# Fitting a minibinder to a bacterial SDR family oxidoreductase

The surface this binder covers, on a bacterial SDR family oxidoreductase, has three parts: an exposed β-strand, a largely nonpolar helix face and a neighbouring loop. The binder is a 72-residue miniprotein that meets them mainly through its second strand and first helix.

Target sequence: MTKVGALEFADYGIRVNSVHPGLIDTPMTQDENNAASLAEFAKAIPLKRAARPEEVTNLVLYLASDDSSYSTGSEFVIDGGSSPF

Starting binder: SNYPYEFEVVLSKDGKEIAVNFGANSEESLEAAIKMATNVIREFLKRGWTFRIRSEDEELREEVEKRIEELL

In silico complex, binder last:
Amino acid sequence: MTKVGALEFADYGIRVNSVHPGLIDTPMTQDENNAASLAEFAKAIPLKRAARPEEVTNLVLYLASDDSSYSTGSEFVIDGGSSPF
Amino acid sequence: SNYPYEFEVVLSKDGKEIAVNFGANSEESLEAAIKMATNVIREFLKRGWTFRIRSEDEELREEVEKRIEELL
Repeated sequence: MTKVGALEFADYGIRVNSVHPGLIDTPMTQDENNAASLAEFAKAIPLKRAARPEEVTNLVLYLASDDSSYSTGSEFVIDGGSSPF
Repeated sequence: SNYPYEFEVVLSKDGKEIAVNFGANSEESLEAAIKMATNVIREFLKRGWTFRIRSEDEELREEVEKRIEELL
């Protein structure tokens, strides 16, 4: 999907990228019913914690800015060094 | 896909498009993914972007979109 869109729109100067978040610490994941599950998943993450929502948002903002002008057709994994869920 | 629930948030503005992919194994984790997606969307709406929800499962796409609009 991402690579196909990037190829179709490159002649129009349109960049197409995707972001693949890992485990994110949200109000839902902070619920007491989920606290043990979050802690267990975090053990498998090299950074040993879930991402804060702003950490994912900051990557998306970077890709939206001209600072990323040479990136198109790319998939960006942001998961603290773990596998995608 | 590896997830029974998968959707993308597609953000667009002025010649830029960004897809953020979410997958979930359960209805509970789907709600968490929707809340994460809503946080991203809210930030981008403030900056004049638009969004759409994309999924190979049209029923899921409609439910996710509806839920996000409720949370915004």

All structures and binding effects described here are computed predictions and should not be taken as experimental results. Each round modifies the parent, meaning the best design so far. Target residues are always labelled as such, and all others are the binder's.

## Round 1

What's the likely effect of A32→V + N39→L?

Prediction: Likely no real change.

In the first helix, position 32 trades a faint contact with target M28 for one with target T29. N39 only grazes target P53, whereas leucine rests against target T26, but I18 loses contact with target A64. The parent stays.

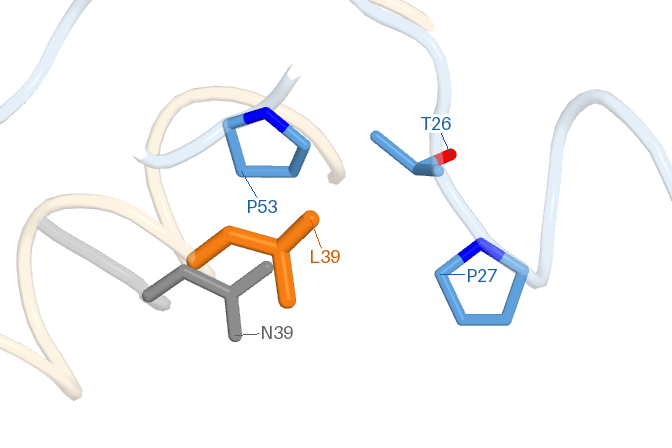
N39→L near target T26, P27 and P53, with the old side chain gray, the new one orange and target residues blue. Dashes in these pictures mark polar contacts in a single prediction; some don't hold up in repeat predictions, and the text doesn't count them.

## Round 2

Does K16→E + N21→S reduce predicted binding?

Prediction: No, binding holds.

Reversing the charge at strand position 16 replaces a salt bridge to target D66 with one to target R15, plausibly an even trade. S21 keeps the backbone hydrogen bond to target V19 and hydrogen-bonds to target H20. Neither change is kept.

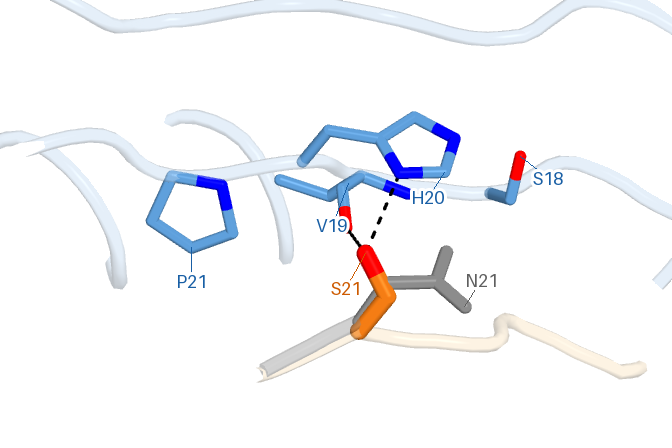
N21→S beside target V19 and H20.

## Round 3

We need a binder at least as good as the parent. Does M36→N + N39→W clear that bar?

Prediction: Yes, it matches the parent, which stays.

On the first helix, position 36 exchanges packing against target I24 for a hydrogen bond to target T26, and W39 settles against target P53. Contacts with target T57 and A64 disappear elsewhere, perhaps cancelling any gain.

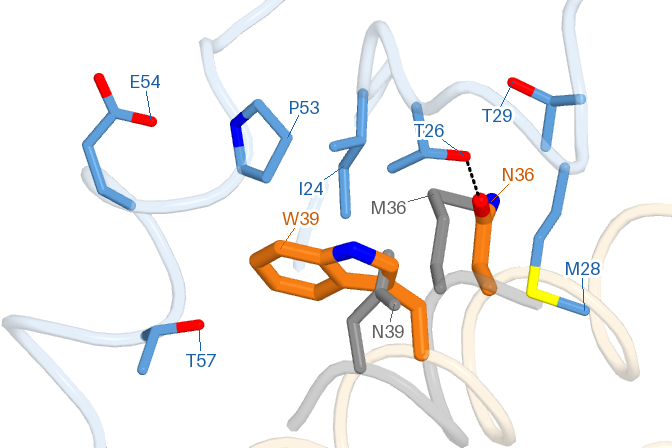
M36→N + N39→W with target I24, T26 and P53.

## Round 4

Is I18→K + E43→A harmful or helpful?

Prediction: Harmful, apparently.

In the parent, strand residue I18 lies against target L63 and A64, and helix residue E43 against target T57. The variant cannot be placed reliably and is dropped. Putting charged lysine on a nonpolar patch is a plausible cause, though the two changes cannot be separated.

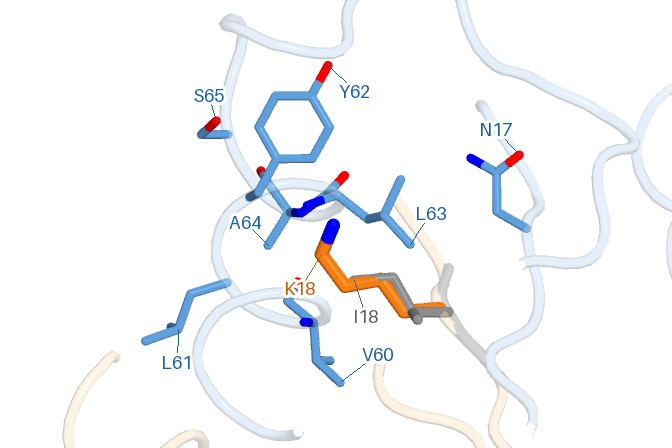
I18→K, laid onto the parent's pose, near target V60, L63 and A64.

## Round 5

Which direction does the modelled affinity move with K16→R + E17→I?

Prediction: Upward.

E17 hardly reaches target R15, but I17 packs against target I14 and V16 and forms backbone hydrogen bonds with target R15 and N17. Isoleucine favors β-strands and suits nonpolar neighbours, which may steady the pairing. R16 could also contribute, keeping the salt bridge to target D66 and bonding to the backbone of target A64, despite the like charge of nearby target R15. This becomes the parent.

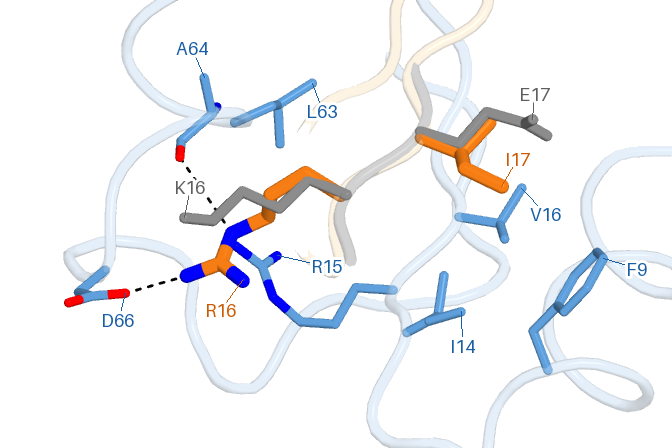
K16→R + E17→I with target I14, R15, V16 and D66.

## Round 6

Does binding get worse or better with L11→F + A19→P + V20→S + G23→D?

Prediction: Much worse, most likely.

The parent's strand residues L11 and G23 only brush the target. A19, however, makes backbone bonds to target N17 and V19, and V20 touches target V19, P21 and V60. Proline lacks the amide hydrogen used in strand pairing, and serine removes nonpolar surface, so either may explain why no dependable pose emerges. The variant is discarded.

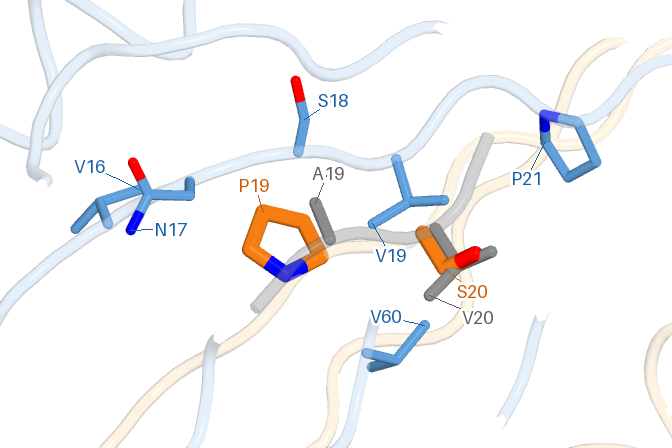
A19→P + V20→S with target N17, V19, P21 and V60.

## Round 7

What's the likely effect of I17→E + K35→E?

Prediction: Likely a loss in binding.

E17 keeps the backbone bonds but gives up packing against target I14 and V16. Helix position 35, previously without a steady partner, gains hydrogen bonds to target T26 and M28. Lost packing, at 17 and also at Y3, S29 and N39, may outweigh them. The parent stays.

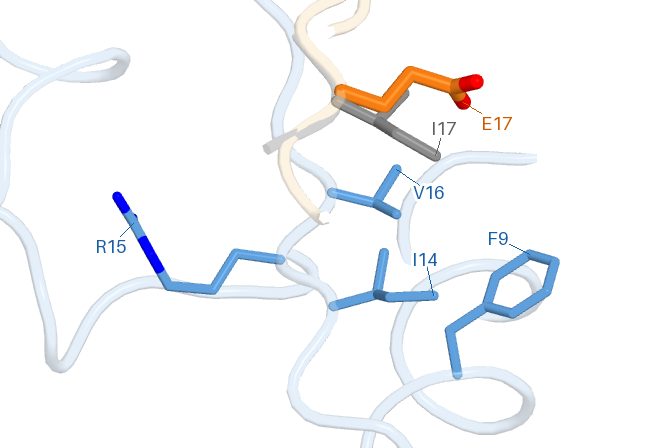
I17→E beside target F9, I14 and V16.

## Round 8

Does I17→E + A32→G reduce predicted binding?

Prediction: Yes, it reduces it.

Here E17 loses both the packing and the backbone bonds, merely skimming target R15 and V16. Position 32 has little target contact before or after, though glycine can destabilize a helix. Either change could contribute, and both are dropped.

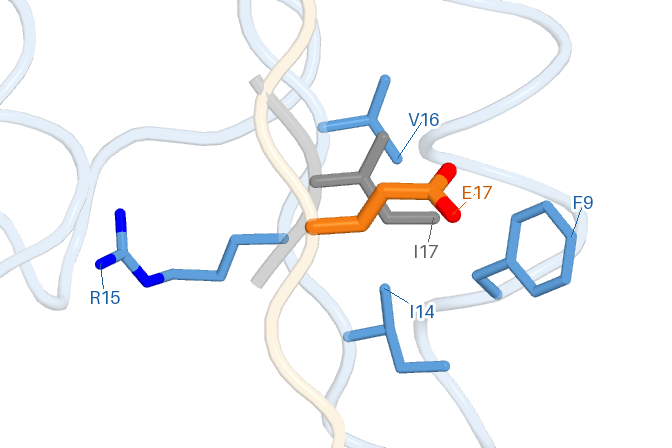
I17→E near target I14, R15 and V16.

## Round 9

Is the I18→S + S29→L variant at least as good as the parent?

Prediction: No, it falls short.

I18 nestles against target V60, L63 and A64, which small, polar serine scarcely reaches. Helix position 29 also loses its contact with target D25. Together with round 4, this suggests that position 18 needs nonpolar bulk, although neither round tests it alone. The parent stays.

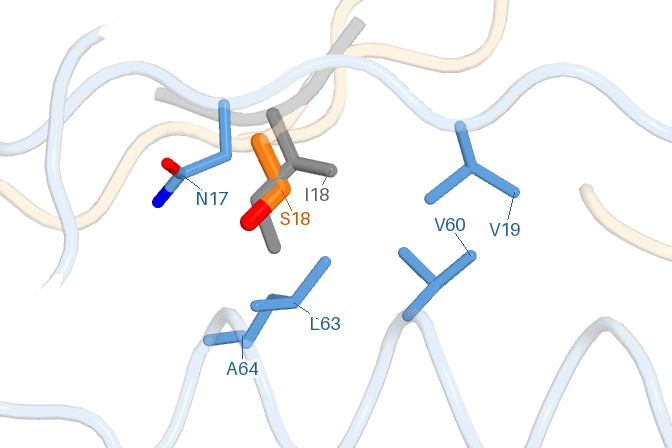
I18→S facing target V60, L63 and A64.

## Round 10

Is A19→F + F44→M harmful or helpful?

Prediction: Helpful, apparently.

F19 preserves the backbone pairing and extends its packing beyond target S18 to target T2 and V16. On the helix, M44 retains target V60 but releases target L61 and A64. Fuller coverage of the target strand may explain the gain, though methionine could play a part. Both changes carry forward.

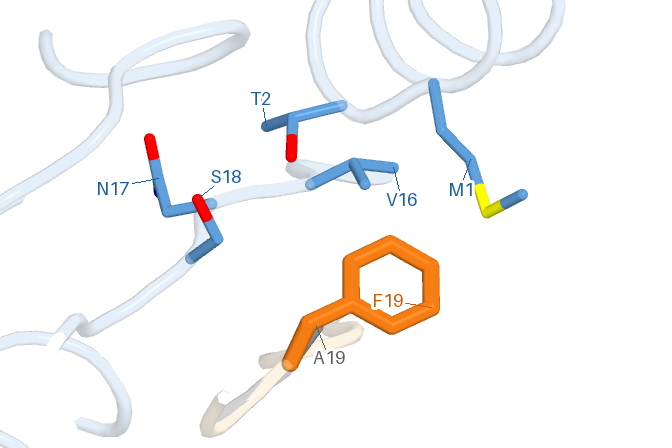
A19→F with target T2, V16 and S18.

## Round 11

Which direction does the modelled affinity move with G15→A + R16→S + N21→E + K35→E?

Prediction: Upward.

Loop position 15 and strand position 21 keep their contacts. S16 surrenders the salt bridge to target D66 but removes a positive charge beside target R15. Unlike K35, E35 engages the target loop, packing and hydrogen-bonding with target T26 and M28. Reduced repulsion and this added grip may both help. The variant becomes the parent.

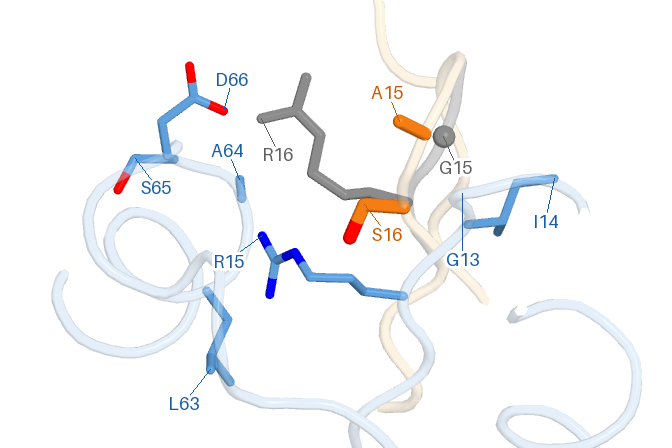
R16→S + G15→A near target R15, A64 and D66.

## Round 12

Does binding get worse or better with A15→V + R47→Y?

Prediction: Worse, most likely.

V15 keeps the loop's backbone bond to target R15, and helix residue Y47 lies against target L61 as arginine does. The contacts do not explain the loss. The parent stays.

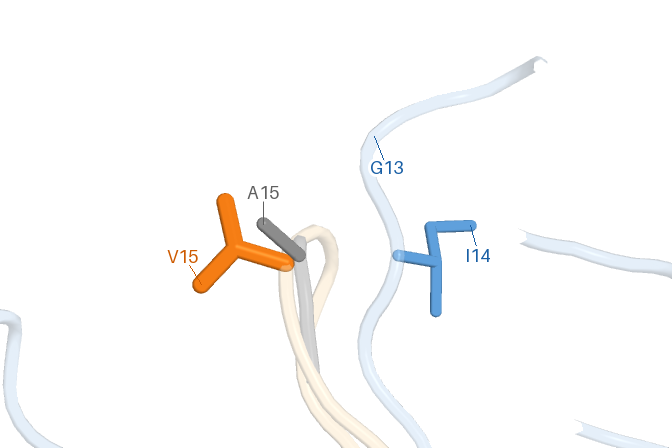
A15→V beside target G13 and I14.

## Round 13

What's the likely effect of I17→E + E21→D + V40→I + E65→I?

Prediction: Likely no real change.

E17 keeps its backbone bonds but loses packing against target F9, I14 and V16, while D21 adds a hydrogen bond to target H20. Position 40 still touches target V60, and position 65, in the second helix, has no steady partner. The accompanying changes may offset the loss of isoleucine, which is evidently not indispensable. None is kept.

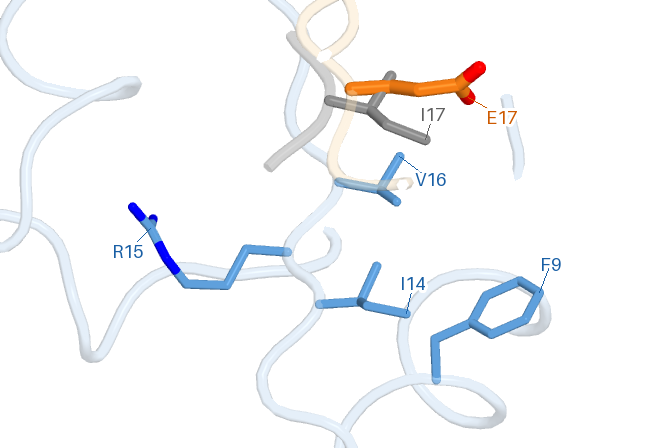
I17→E with target F9, I14 and V16.

## Round 14

Does I17→S + R47→W reduce predicted binding?

Prediction: Yes, it reduces it.

S17 maintains the strand pairing without covering target F9, I14 and V16. W47, for all its size, makes less contact with target L61 than arginine does. Thinner packing at either site may be responsible, and the parent stays.

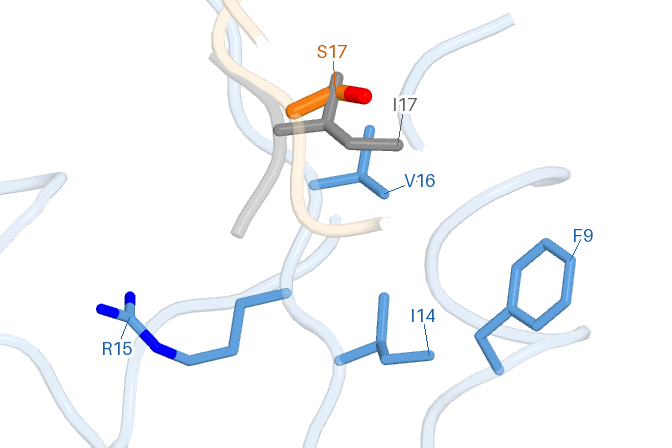
I17→S facing target F9, I14 and V16.

## Round 15

With the parent as the bar, does A15→I + F19→L clear it?

Prediction: Yes, it matches it.

Both positions keep their backbone bonds. L19 still touches target S18 but no longer target V16, suggesting that an aromatic ring is not essential here. With no predicted gain, the parent stays.

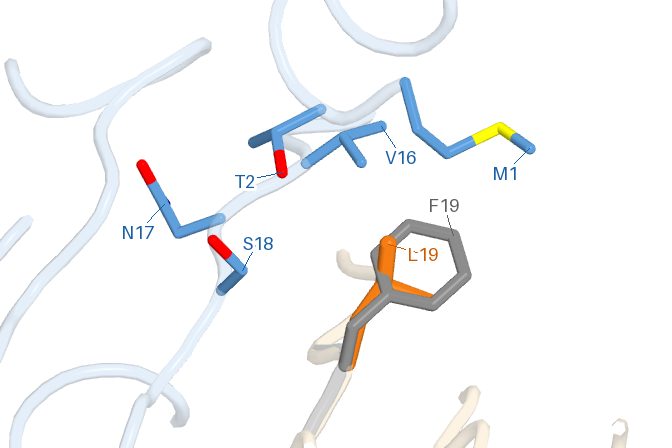
F19→L near target V16, N17 and S18.

## Round 16

Is E31→R + V40→I harmful or helpful?

Prediction: Helpful, apparently.

Both sit in the first helix. The parent's E31 has no steady contact, whereas arginine's long side chain lies against target M28. I40 meets target V60 as valine does, and its extra carbon may fill the space better. Neither earns sole credit, and both carry forward.

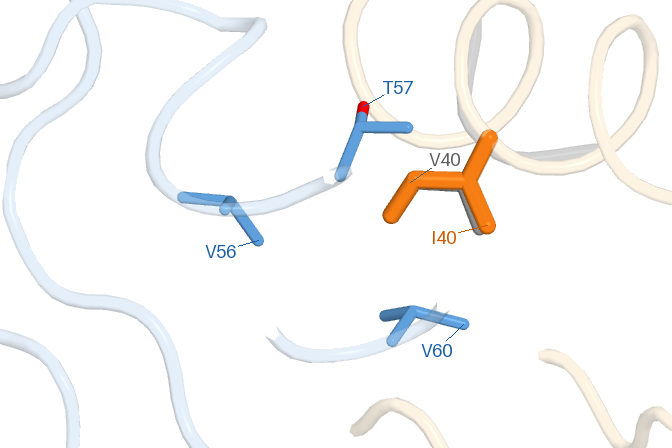
V40→I with target V56, T57 and V60.

## Round 17

Which direction does the modelled affinity move with R31→D + R54→L?

Prediction: Sharply downward.

D31 still touches target M28, and position 54, in the third strand, still only grazes target M1, yet the binder's pose shifts. Aspartate's poor fit in helices might matter, but the local contacts do not explain so large a drop. The variant is discarded.

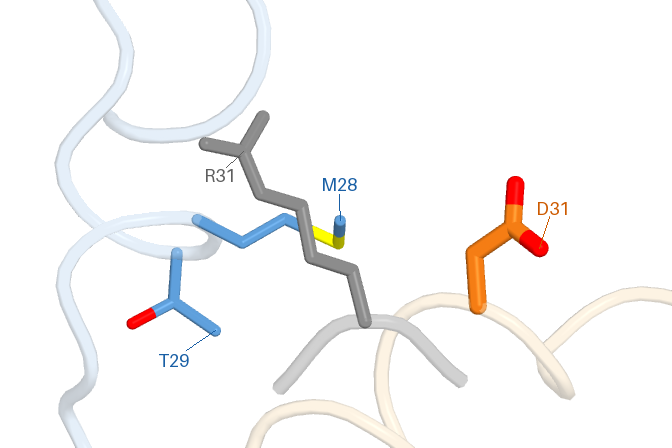
R31→D beside target M28 and T29.

## Round 18

Does binding get worse or better with E21→V + M44→Y?

Prediction: Much worse, most likely.

V21 retains the contacts with target V19 and H20. Where M44 touches only target V60, tyrosine adds packing and hydrogen bonds at target T57 and L61. Meanwhile V20, F22 and E35 lose packing against target V19, P21 and T26, respectively. Since phenylalanine fits at 44 in earlier designs, accommodating the hydroxyl may be what disturbs the interface, though V21 could share the blame. The parent stays.

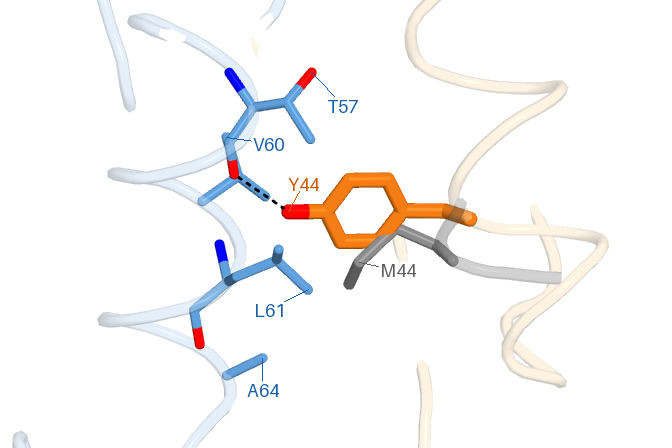
M44→Y with target T57, V60, L61 and A64.

## What this target wants

The best design comes from round 16 and is predicted to bind far better than the start. It combines G15→A + K16→S + E17→I + A19→F + N21→E + E31→R + K35→E + V40→I + F44→M, and its interface is modelled with confidence.

Final binder: SNYPYEFEVVLSKDASIIFVEFGANSEESLRAAIEMATNIIREMLKRGWTFRIRSEDEELREEVEKRIEELL

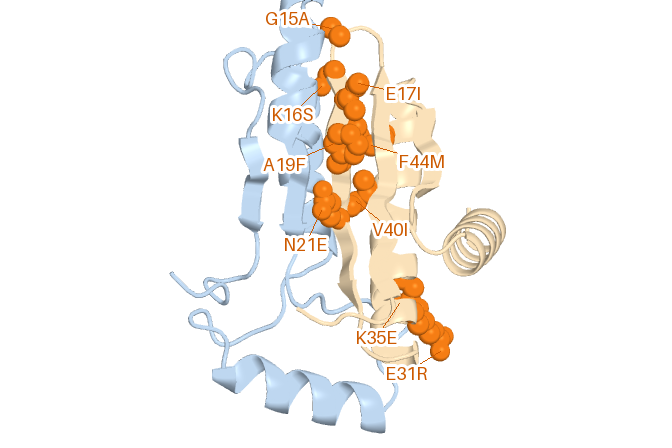
The whole complex, with the target pale blue, the binder pale orange and side chains that differ from the start as orange spheres.

The predictions favor a binder strand that pairs with the backbone of target R15, N17 and V19 and carries nonpolar side chains. These include isoleucine at 17 over target I14 and V16, isoleucine at 18 against target L63 and A64, phenylalanine or leucine at 19, and valine at 20. A salt bridge from position 16 appears dispensable.

On the binder's first helix, the favored arrangement offers the target loop a long arginine at 31 and a hydrogen-bonding glutamate at 35. Nonpolar M36, I40 and M44 cover the target helix, flanked by E43, R47 and loop residue W49.

Because the changes come in groups, the warnings are inferences. The predictions argue against proline in the pairing strand, polar residues at 18 or 20 and usually at 17, aspartate at 31, tyrosine at 44 and aromatic rings at 47. They favor new contacts that leave the strand pairing and most of the surrounding packing intact.